The antibody Fv described here covers a patch of helices and loops on PTS sugar transporter subunit IIB from Bacillales. This surface mixes nonpolar methionines and prolines with serines, exposed backbone and positively charged side chains.

Target sequence: MNILLCCSAGMSTSLLVNKMEKAASEEGVNAKIQAVATTEVRNHINDVDVVLLGPQVRYLLNDIRKIGDEKGVPVDTINPMHYGSCNGKEVLKAAIQLIGK

Starting design: VH: QVQLVQSGAEVKKPGASVKVSCKAFGYTFTDYGIHWVRQAPGQGLEWVGWIDPEEGYTNYAQKFQGRVTMTRDTSISTAYMELSRLRSDDTAVYYCARLDYDTLALDIWGQGTMVTVSS VL: DIQMTQSPSSVSASVGDRVTIACRASESIEKGLNWYQQRPGKAPQLLIYAASNLHSGVPSRFSGSGSGTDFTLTINSLQPEDFATYYCQQGGDGTYTFGGGTKLEIK

In silico complex, binder last:
Amino acid sequence: MNILLCCSAGMSTSLLVNKMEKAASEEGVNAKIQAVATTEVRNHINDVDVVLLGPQVRYLLNDIRKIGDEKGVPVDTINPMHYGSCNGKEVLKAAIQLIGK
Amino acid sequence: QVQLVQSGAEVKKPGASVKVSCKAFGYTFTDYGIHWVRQAPGQGLEWVGWIDPEEGYTNYAQKFQGRVTMTRDTSISTAYMELSRLRSDDTAVYYCARLDYDTLALDIWGQGTMVTVSS
Amino acid sequence: DIQMTQSPSSVSASVGDRVTIACRASESIEKGLNWYQQRPGKAPQLLIYAASNLHSGVPSRFSGSGSGTDFTLTINSLQPEDFATYYCQQGGDGTYTFGGGTKLEIK
Repeated sequence: MNILLCCSAGMSTSLLVNKMEKAASEEGVNAKIQAVATTEVRNHINDVDVVLLGPQVRYLLNDIRKIGDEKGVPVDTINPMHYGSCNGKEVLKAAIQLIGK
Repeated sequence: QVQLVQSGAEVKKPGASVKVSCKAFGYTFTDYGIHWVRQAPGQGLEWVGWIDPEEGYTNYAQKFQGRVTMTRDTSISTAYMELSRLRSDDTAVYYCARLDYDTLALDIWGQGTMVTVSS
Repeated sequence: DIQMTQSPSSVSASVGDRVTIACRASESIEKGLNWYQQRPGKAPQLLIYAASNLHSGVPSRFSGSGSGTDFTLTINSLQPEDFATYYCQQGGDGTYTFGGGTKLEIK
């Protein structure tokens, strides 16, 4: 499964990707996780199964959902409690649940 | 001038409640998290919980579940922490601190609010 | 919950000394560790985030290192204003935990 994180950038994004990759490895889940700027979402939307937005770009949720809806890709915000604690396991779990709908 | 300004000192009796305010200046209040951290006299720092001001989600330390409520009013850029059923060991300085989502660190701290609980 | 053990609990040193303060997490937190300085009677201030990154305005005599469970804060060439209490902190897995603190006192 291919998971796209849409964040403003920063150290937290690299930490979250690493924590999600670790959680995926521990659970035996084949997941590819990458983070991009909001302006790059259209360039990736055909190649991903889900898009998750970080807290600082939540205001773009409706705009990004329009892009996702065109391709049948679910888009949602990351729970700020999980983002703010860099909880890769819970963020991965949320991504899998969105894909499985 | 990015800063957090807290309400003044409080003296309470056991069993009462206290509500401490934390007003943000110089930044977009809803773009950052707000943590509450307390420090009893002569002791270390103890995390109480935090709130995301944009959506109002909260998470509390297990020790405070059922006694603490964190809220905010985005129209005045103010966060609140209310602690109920106070006891003497709740005597502490209560700090609010801003979480930078990009660094996951508490980069701005309020001046602290002394809450004294005594008979 | 992830527990943070700080050592030593206090250290006595002179201006110009090099001091190392240790922090150990009960399980891996990768680089998710922050360091704070608290001067007497003041609020804490951020020194270092993500194990090794200096916060804006922090003097270069401060450095942080480590990953996983073992972390250090190093102060090279102590200055009078560095006599304070230092706290490590993690914010992973839904909880936030501070170390017990290290009080740095003038000898």

All structures here are predicted, and every binding outcome is computed from their interfaces rather than measured. Antibody residues are marked heavy or light and numbered sequentially along each chain. Each candidate is built on and compared with the running best, initially the starting design.

## Candidate 1: light Y96G

Light Tyr96 in CDR-L3 hydrogen-bonds to the backbone of target Gly84 and Ser85 and rests against the serine. Glycine here is predicted to destabilize the complex greatly. No reliable pose emerges, but losing both ring and hydroxyl probably removes an anchor on this target loop.

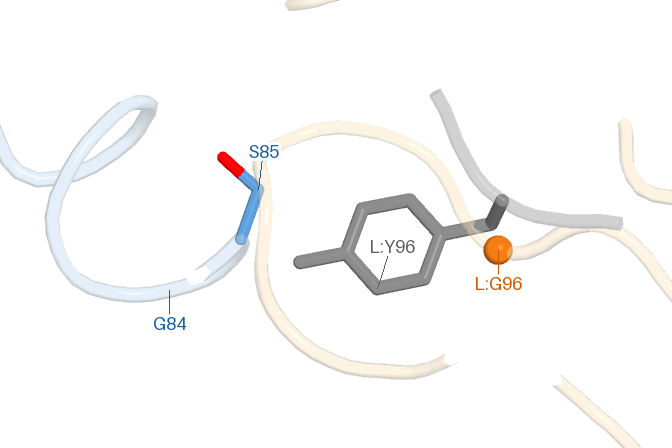
Light Y96G laid onto the earlier pose, with the old side chain gray, the new residue orange and target Gly84 and Ser85 blue. Each close-up shows one of several predicted models, with close polar atoms joined by dashes; the discussion ignores those that don't recur across predictions.

## Candidate 2: light D93L

Light Asp93 in CDR-L3 shares a backbone-to-backbone hydrogen bond with target Ser85. The substitution is predicted to destabilize the complex, and its geometry is uncertain. Leucine could make the same bond, so that contact alone does not explain the loss.

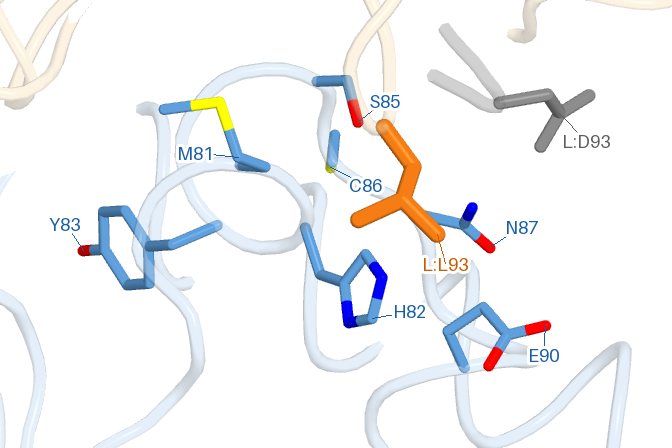
Light D93L overlaid on the earlier pose near target Ser85, Cys86 and Asn87.

## Candidate 3: heavy L99Y

Heavy Leu99 in CDR-H3 only grazes target Gly84. Tyrosine is predicted to destabilize the complex severely. With no dependable pose to inspect, one possible reason is that the larger ring crowds the neighbouring loops.

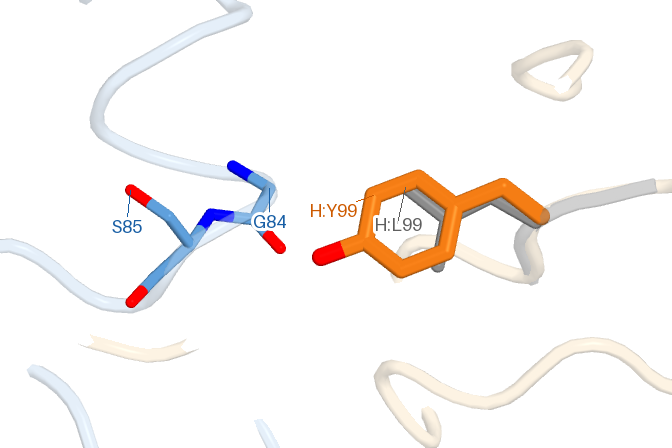
Heavy L99Y overlaid on the earlier pose beside target Gly84 and Ser85.

## Candidate 4: heavy L99I/light Y96F

Both original residues face target Gly84, the leucine brushing it and the tyrosine bonding to its backbone. Together the substitutions are predicted to destabilize the complex, with the new contacts unresolved. Phenylalanine's lack of a hydroxyl is a plausible cause, though isoleucine's different branching may also matter.

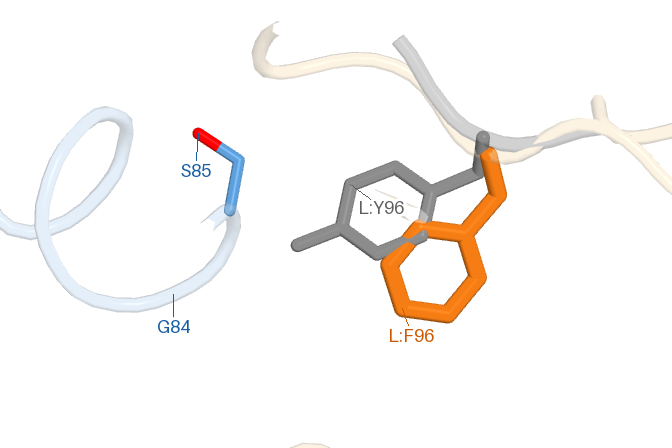
Light Y96F overlaid on the earlier pose beside target Gly84 and Ser85.

## Candidate 5: light G92Y

Light Gly92 in CDR-L3 makes marginal contact with target Ser85. Placing tyrosine there is predicted to destabilize the complex. The pose is uncertain, but the site may lack room for a ring.

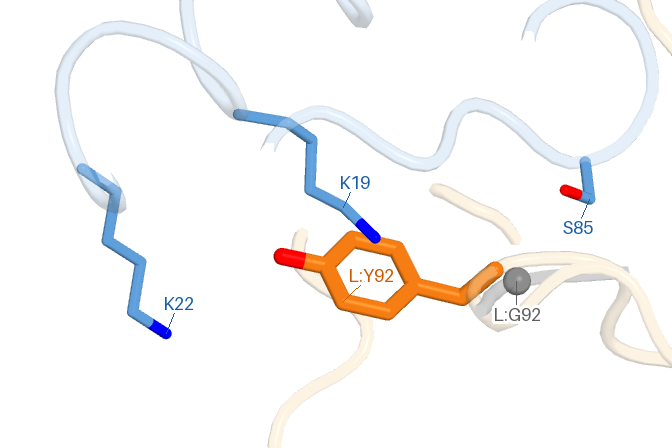
Light G92Y overlaid on the earlier pose near target Lys19, Lys22 and Ser85.

## Candidate 6: heavy W50S/light D93H

Heavy Trp50 in CDR-H2 lies against target Pro80, Met81 and Gly84, while light Asp93 bonds to target Ser85. This pair of substitutions is predicted to destabilize the complex and yields no trustworthy pose. Serine probably leaves the nonpolar patch poorly covered, although its effect cannot be separated from the histidine's.

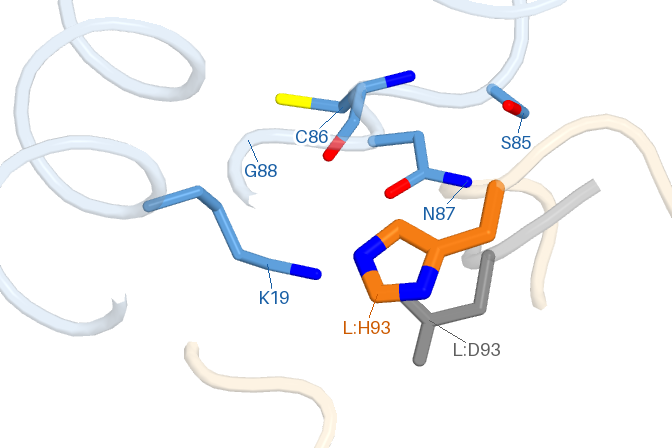
Light D93H overlaid on the earlier pose near target Lys19, Ser85 and Asn87.

## Candidate 7: heavy E54Y

Heavy Glu54 in CDR-H2 leans on target Arg58 without forming a salt bridge. Tyrosine is predicted to stabilize the complex greatly, and this candidate becomes the running best.

The ring also lies against target Arg58, and elsewhere heavy Asp102 gains a hydrogen bond to target Gln56. Heavy Asp52 and Glu55 already pair with the arginine's charge, so an aromatic face probably suits its flat guanidinium group better than a third acid does.

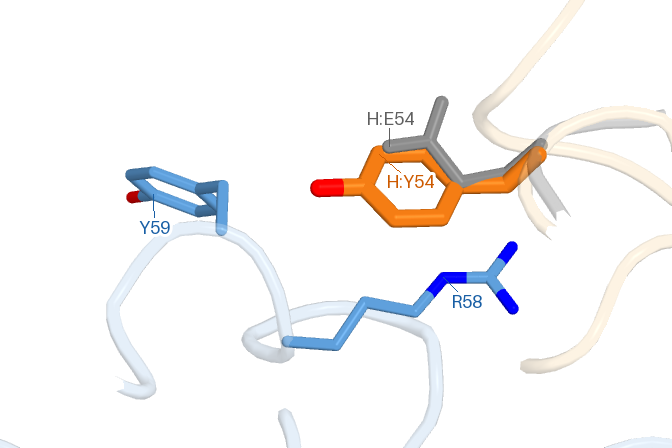
Heavy E54Y beside target Arg58 and Tyr59.

## Candidate 8: light G92D

In the running best, light Gly92 skims target Lys19 and Ser85. Aspartate is predicted to leave stability essentially unchanged and is not kept. It forms a salt bridge with the lysine, but the cost of stripping water from both charges may cancel the benefit.

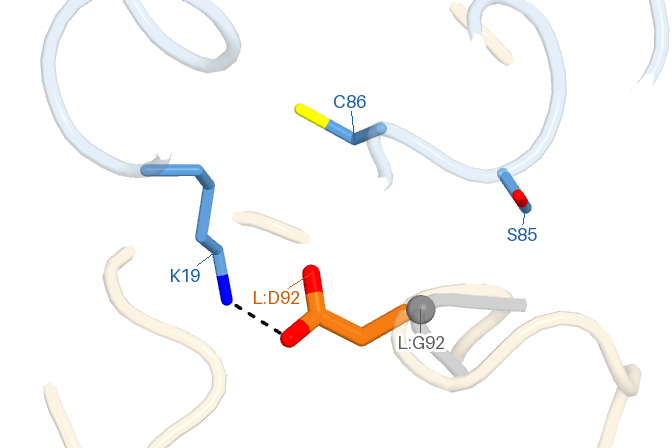
Light G92D with target Lys19, Ser85 and Cys86.

## Candidate 9: heavy Y54E/light N53K

Heavy Tyr54 rests on target Arg58, and light Asn53 in CDR-L2 just reaches target Met11. The combination is predicted to destabilize the complex sharply, leaving no reliable pose. Undoing candidate 7 could account for the loss, so the lysine's own effect remains unknown.

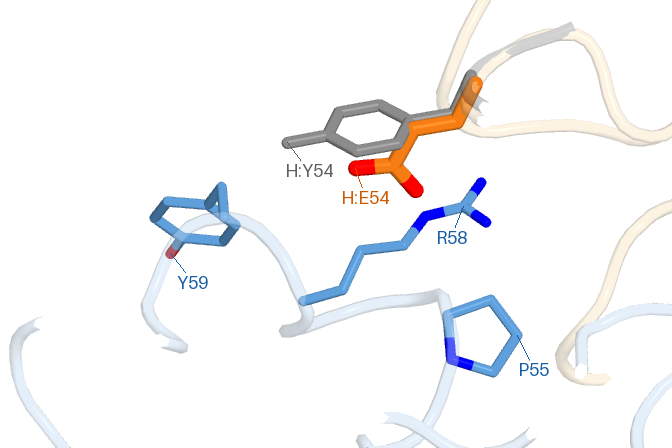
Heavy Y54E overlaid on the earlier pose near target Pro55, Arg58 and Tyr59.

## Candidate 10: heavy Y54D/Y101W

Heavy Tyr54 contacts target Arg58. Heavy Tyr101 in CDR-H3 nestles among target Pro55, Gln56, Tyr83 and Gly84, with a backbone hydrogen bond to target Ser12. Replacing both is predicted to destabilize the complex greatly. The new contacts are unclear: an acid at heavy position 54 probably repeats glutamate's weakness, and tryptophan may be too large for its site.

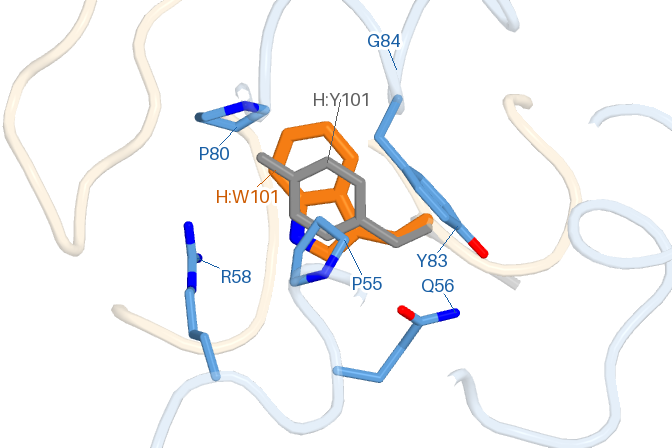
Heavy Y101W overlaid on the earlier pose among target Pro55, Gln56, Tyr83 and Gly84.

## Candidate 11: heavy D52Y

Heavy Asp52 in CDR-H2 forms a salt bridge with target Arg58 and touches target Pro80. Here tyrosine is predicted to destabilize the complex.

It keeps the proline contact and hydrogen-bonds to the arginine, but its neighbours change partners. Heavy Glu55 loses its salt bridge to the arginine as heavy Asp31 gains one, heavy Trp50 loses the proline as heavy Tyr101 picks it up, and light Ala50 leaves target Met11. The new contacts apparently do not repay the disruption.

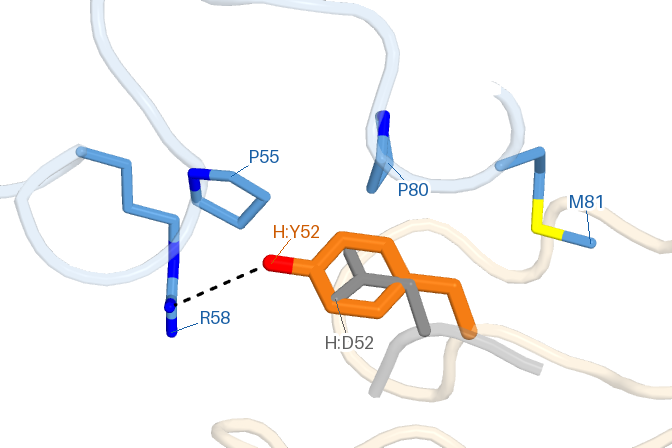
Heavy D52Y with target Arg58, Pro80 and Met81.

## Candidate 12: heavy D102I/light Y96N

Heavy Asp102 in CDR-H3 hydrogen-bonds to target Ser8 and Gln56 and, through its backbone, to target Met11 and Ser12. Light Tyr96 holds target Gly84 and Ser85. The double substitution is predicted to destabilize the complex.

Isoleucine touches target Ser8 but keeps only the bonds to target Ser12, and asparagine makes no lasting target contact. Lost hydrogen bonds at either site could be responsible.

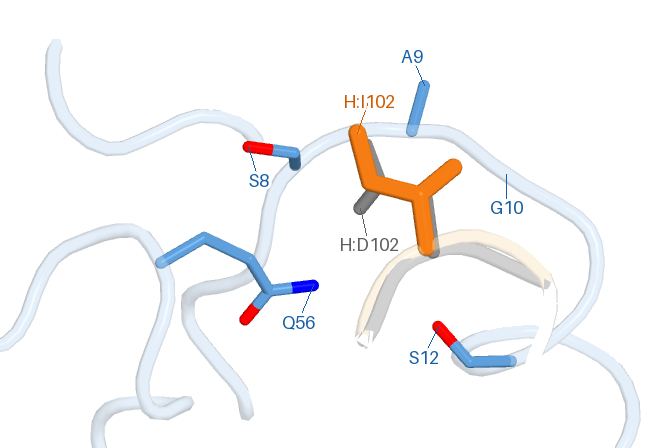
Heavy D102I with target Ser8, Ser12 and Gln56.

## Candidate 13: light E30D/G32A

In CDR-L1, light Glu30 lies against target Lys19, while light Gly32 has no consistent partner on the target. The pair is predicted to stabilize the complex, and both substitutions join the running best.

Aspartate lightly touches target Asn18 and Lys19, and alanine brushes target Leu15. Such faint contacts explain little. A shorter acid and one less glycine may steady the loop, but neither can be credited alone.

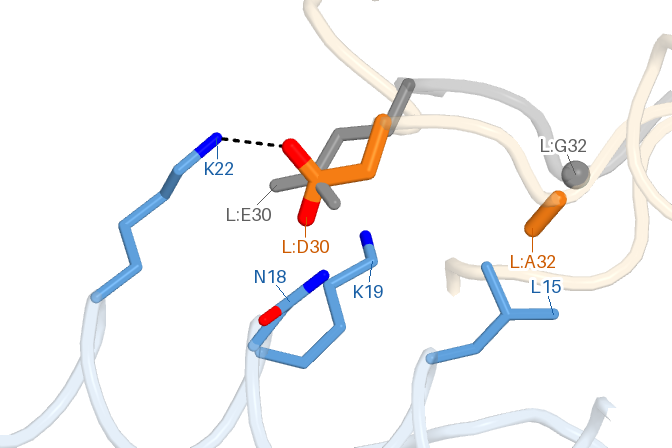
Light E30D/G32A near target Leu15, Asn18 and Lys19.

## Candidate 14: light K31F

Light Lys31 in CDR-L1 scarcely reaches target Leu15. Predicted stability is about the same with phenylalanine, so lysine stays. The ring settles against target Met11 and Leu15, and light Asp30 also meets the leucine, yet the added packing brings no evident gain.

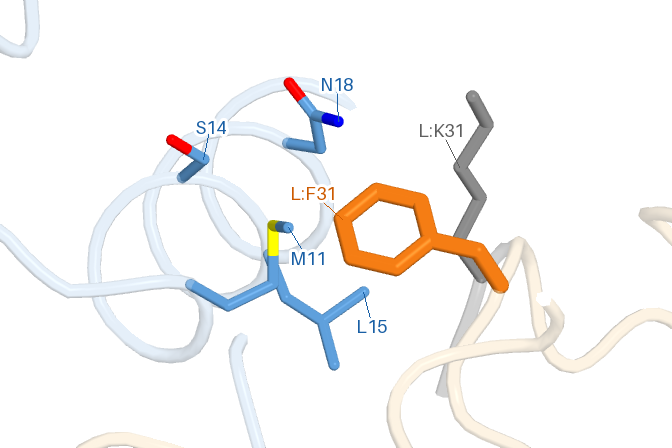
Light K31F beside target Met11 and Leu15.

## Candidate 15: heavy E55Y

Heavy Glu55 in CDR-H2 forms a salt bridge with target Arg58 and contacts target Pro80. The substitution is predicted to be roughly neutral and is not carried forward. Tyrosine lies against both residues and hydrogen-bonds to target Thr77, probably an even trade for the charge pair.

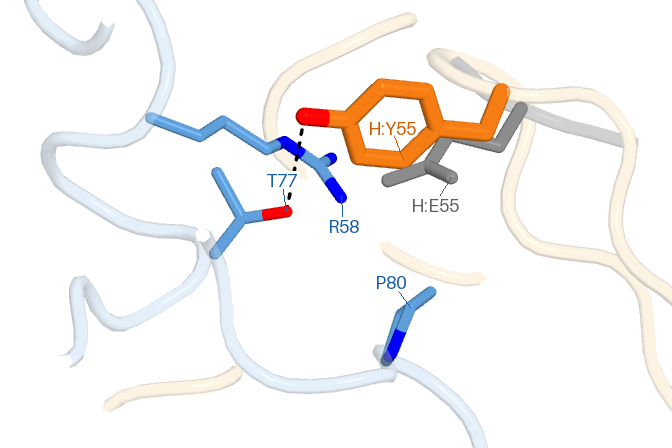
Heavy E55Y with target Arg58, Thr77 and Pro80.

## Candidate 16: light G92S

Light Gly92 still makes only glancing contact with target Lys19 and Ser85. Serine is predicted to stabilize the complex and enters the running best. It hydrogen-bonds to the lysine, probably while avoiding both tyrosine's bulk and the cost of burying aspartate's charge.

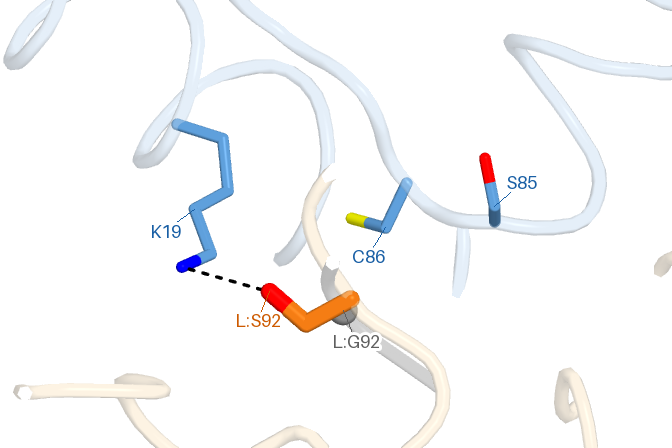
Light G92S with target Lys19, Ser85 and Cys86.

## The best design and what the target wants

The best design overall carries heavy E54Y and light E30D/G32A/G92S, which together are predicted to stabilize the complex greatly relative to the start.

Final sequence: VH: QVQLVQSGAEVKKPGASVKVSCKAFGYTFTDYGIHWVRQAPGQGLEWVGWIDPYEGYTNYAQKFQGRVTMTRDTSISTAYMELSRLRSDDTAVYYCARLDYDTLALDIWGQGTMVTVSS VL: DIQMTQSPSSVSASVGDRVTIACRASESIDKALNWYQQRPGKAPQLLIYAASNLHSGVPSRFSGSGSGTDFTLTINSLQPEDFATYYCQQGSDGTYTFGGGTKLEIK

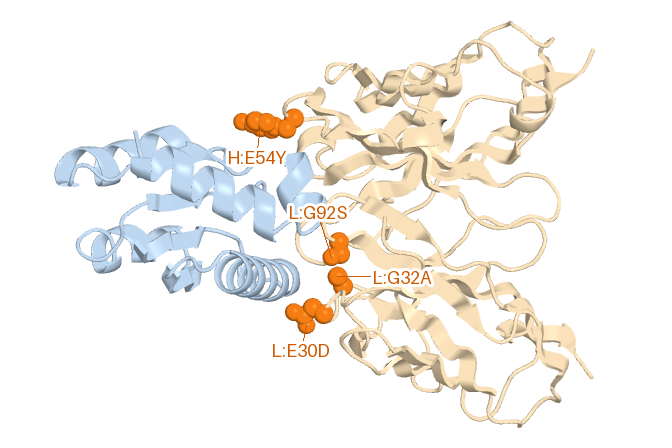
The whole final complex, with the target pale blue, the antibody pale orange and side chains that differ from the start as orange spheres.

Around target Arg58, the predictions favor tyrosine at heavy position 54 alongside the salt-bridging heavy Asp52, while heavy position 55 accepts glutamate or tyrosine. Near target Asn18 and Lys19, they favor small side chains: light Ser92, and light Asp30 paired with light Ala32. In the final model, light Asp30 hydrogen-bonds to that asparagine, and light Asp93 forms a salt bridge with the lysine.

Between these sites, the predictions favor keeping the aromatic and polar core. Heavy Trp50 and Tyr57 cover target Pro80 and Met81, heavy Tyr101 fits between target loops, heavy Asp102 supplies a cluster of hydrogen bonds, and light Tyr96 reaches the backbone of target Gly84 and Ser85. Of these, only light Tyr96 is tested alone, so support for the others rests on modelled contacts or paired substitutions.

The predictions disfavor acids at heavy position 54, tyrosine at heavy positions 52 and 99 or light position 92, leucine at light position 93, and removing the side chain of light Tyr96. An extra salt bridge or more packing does not by itself ensure a gain in predicted stability.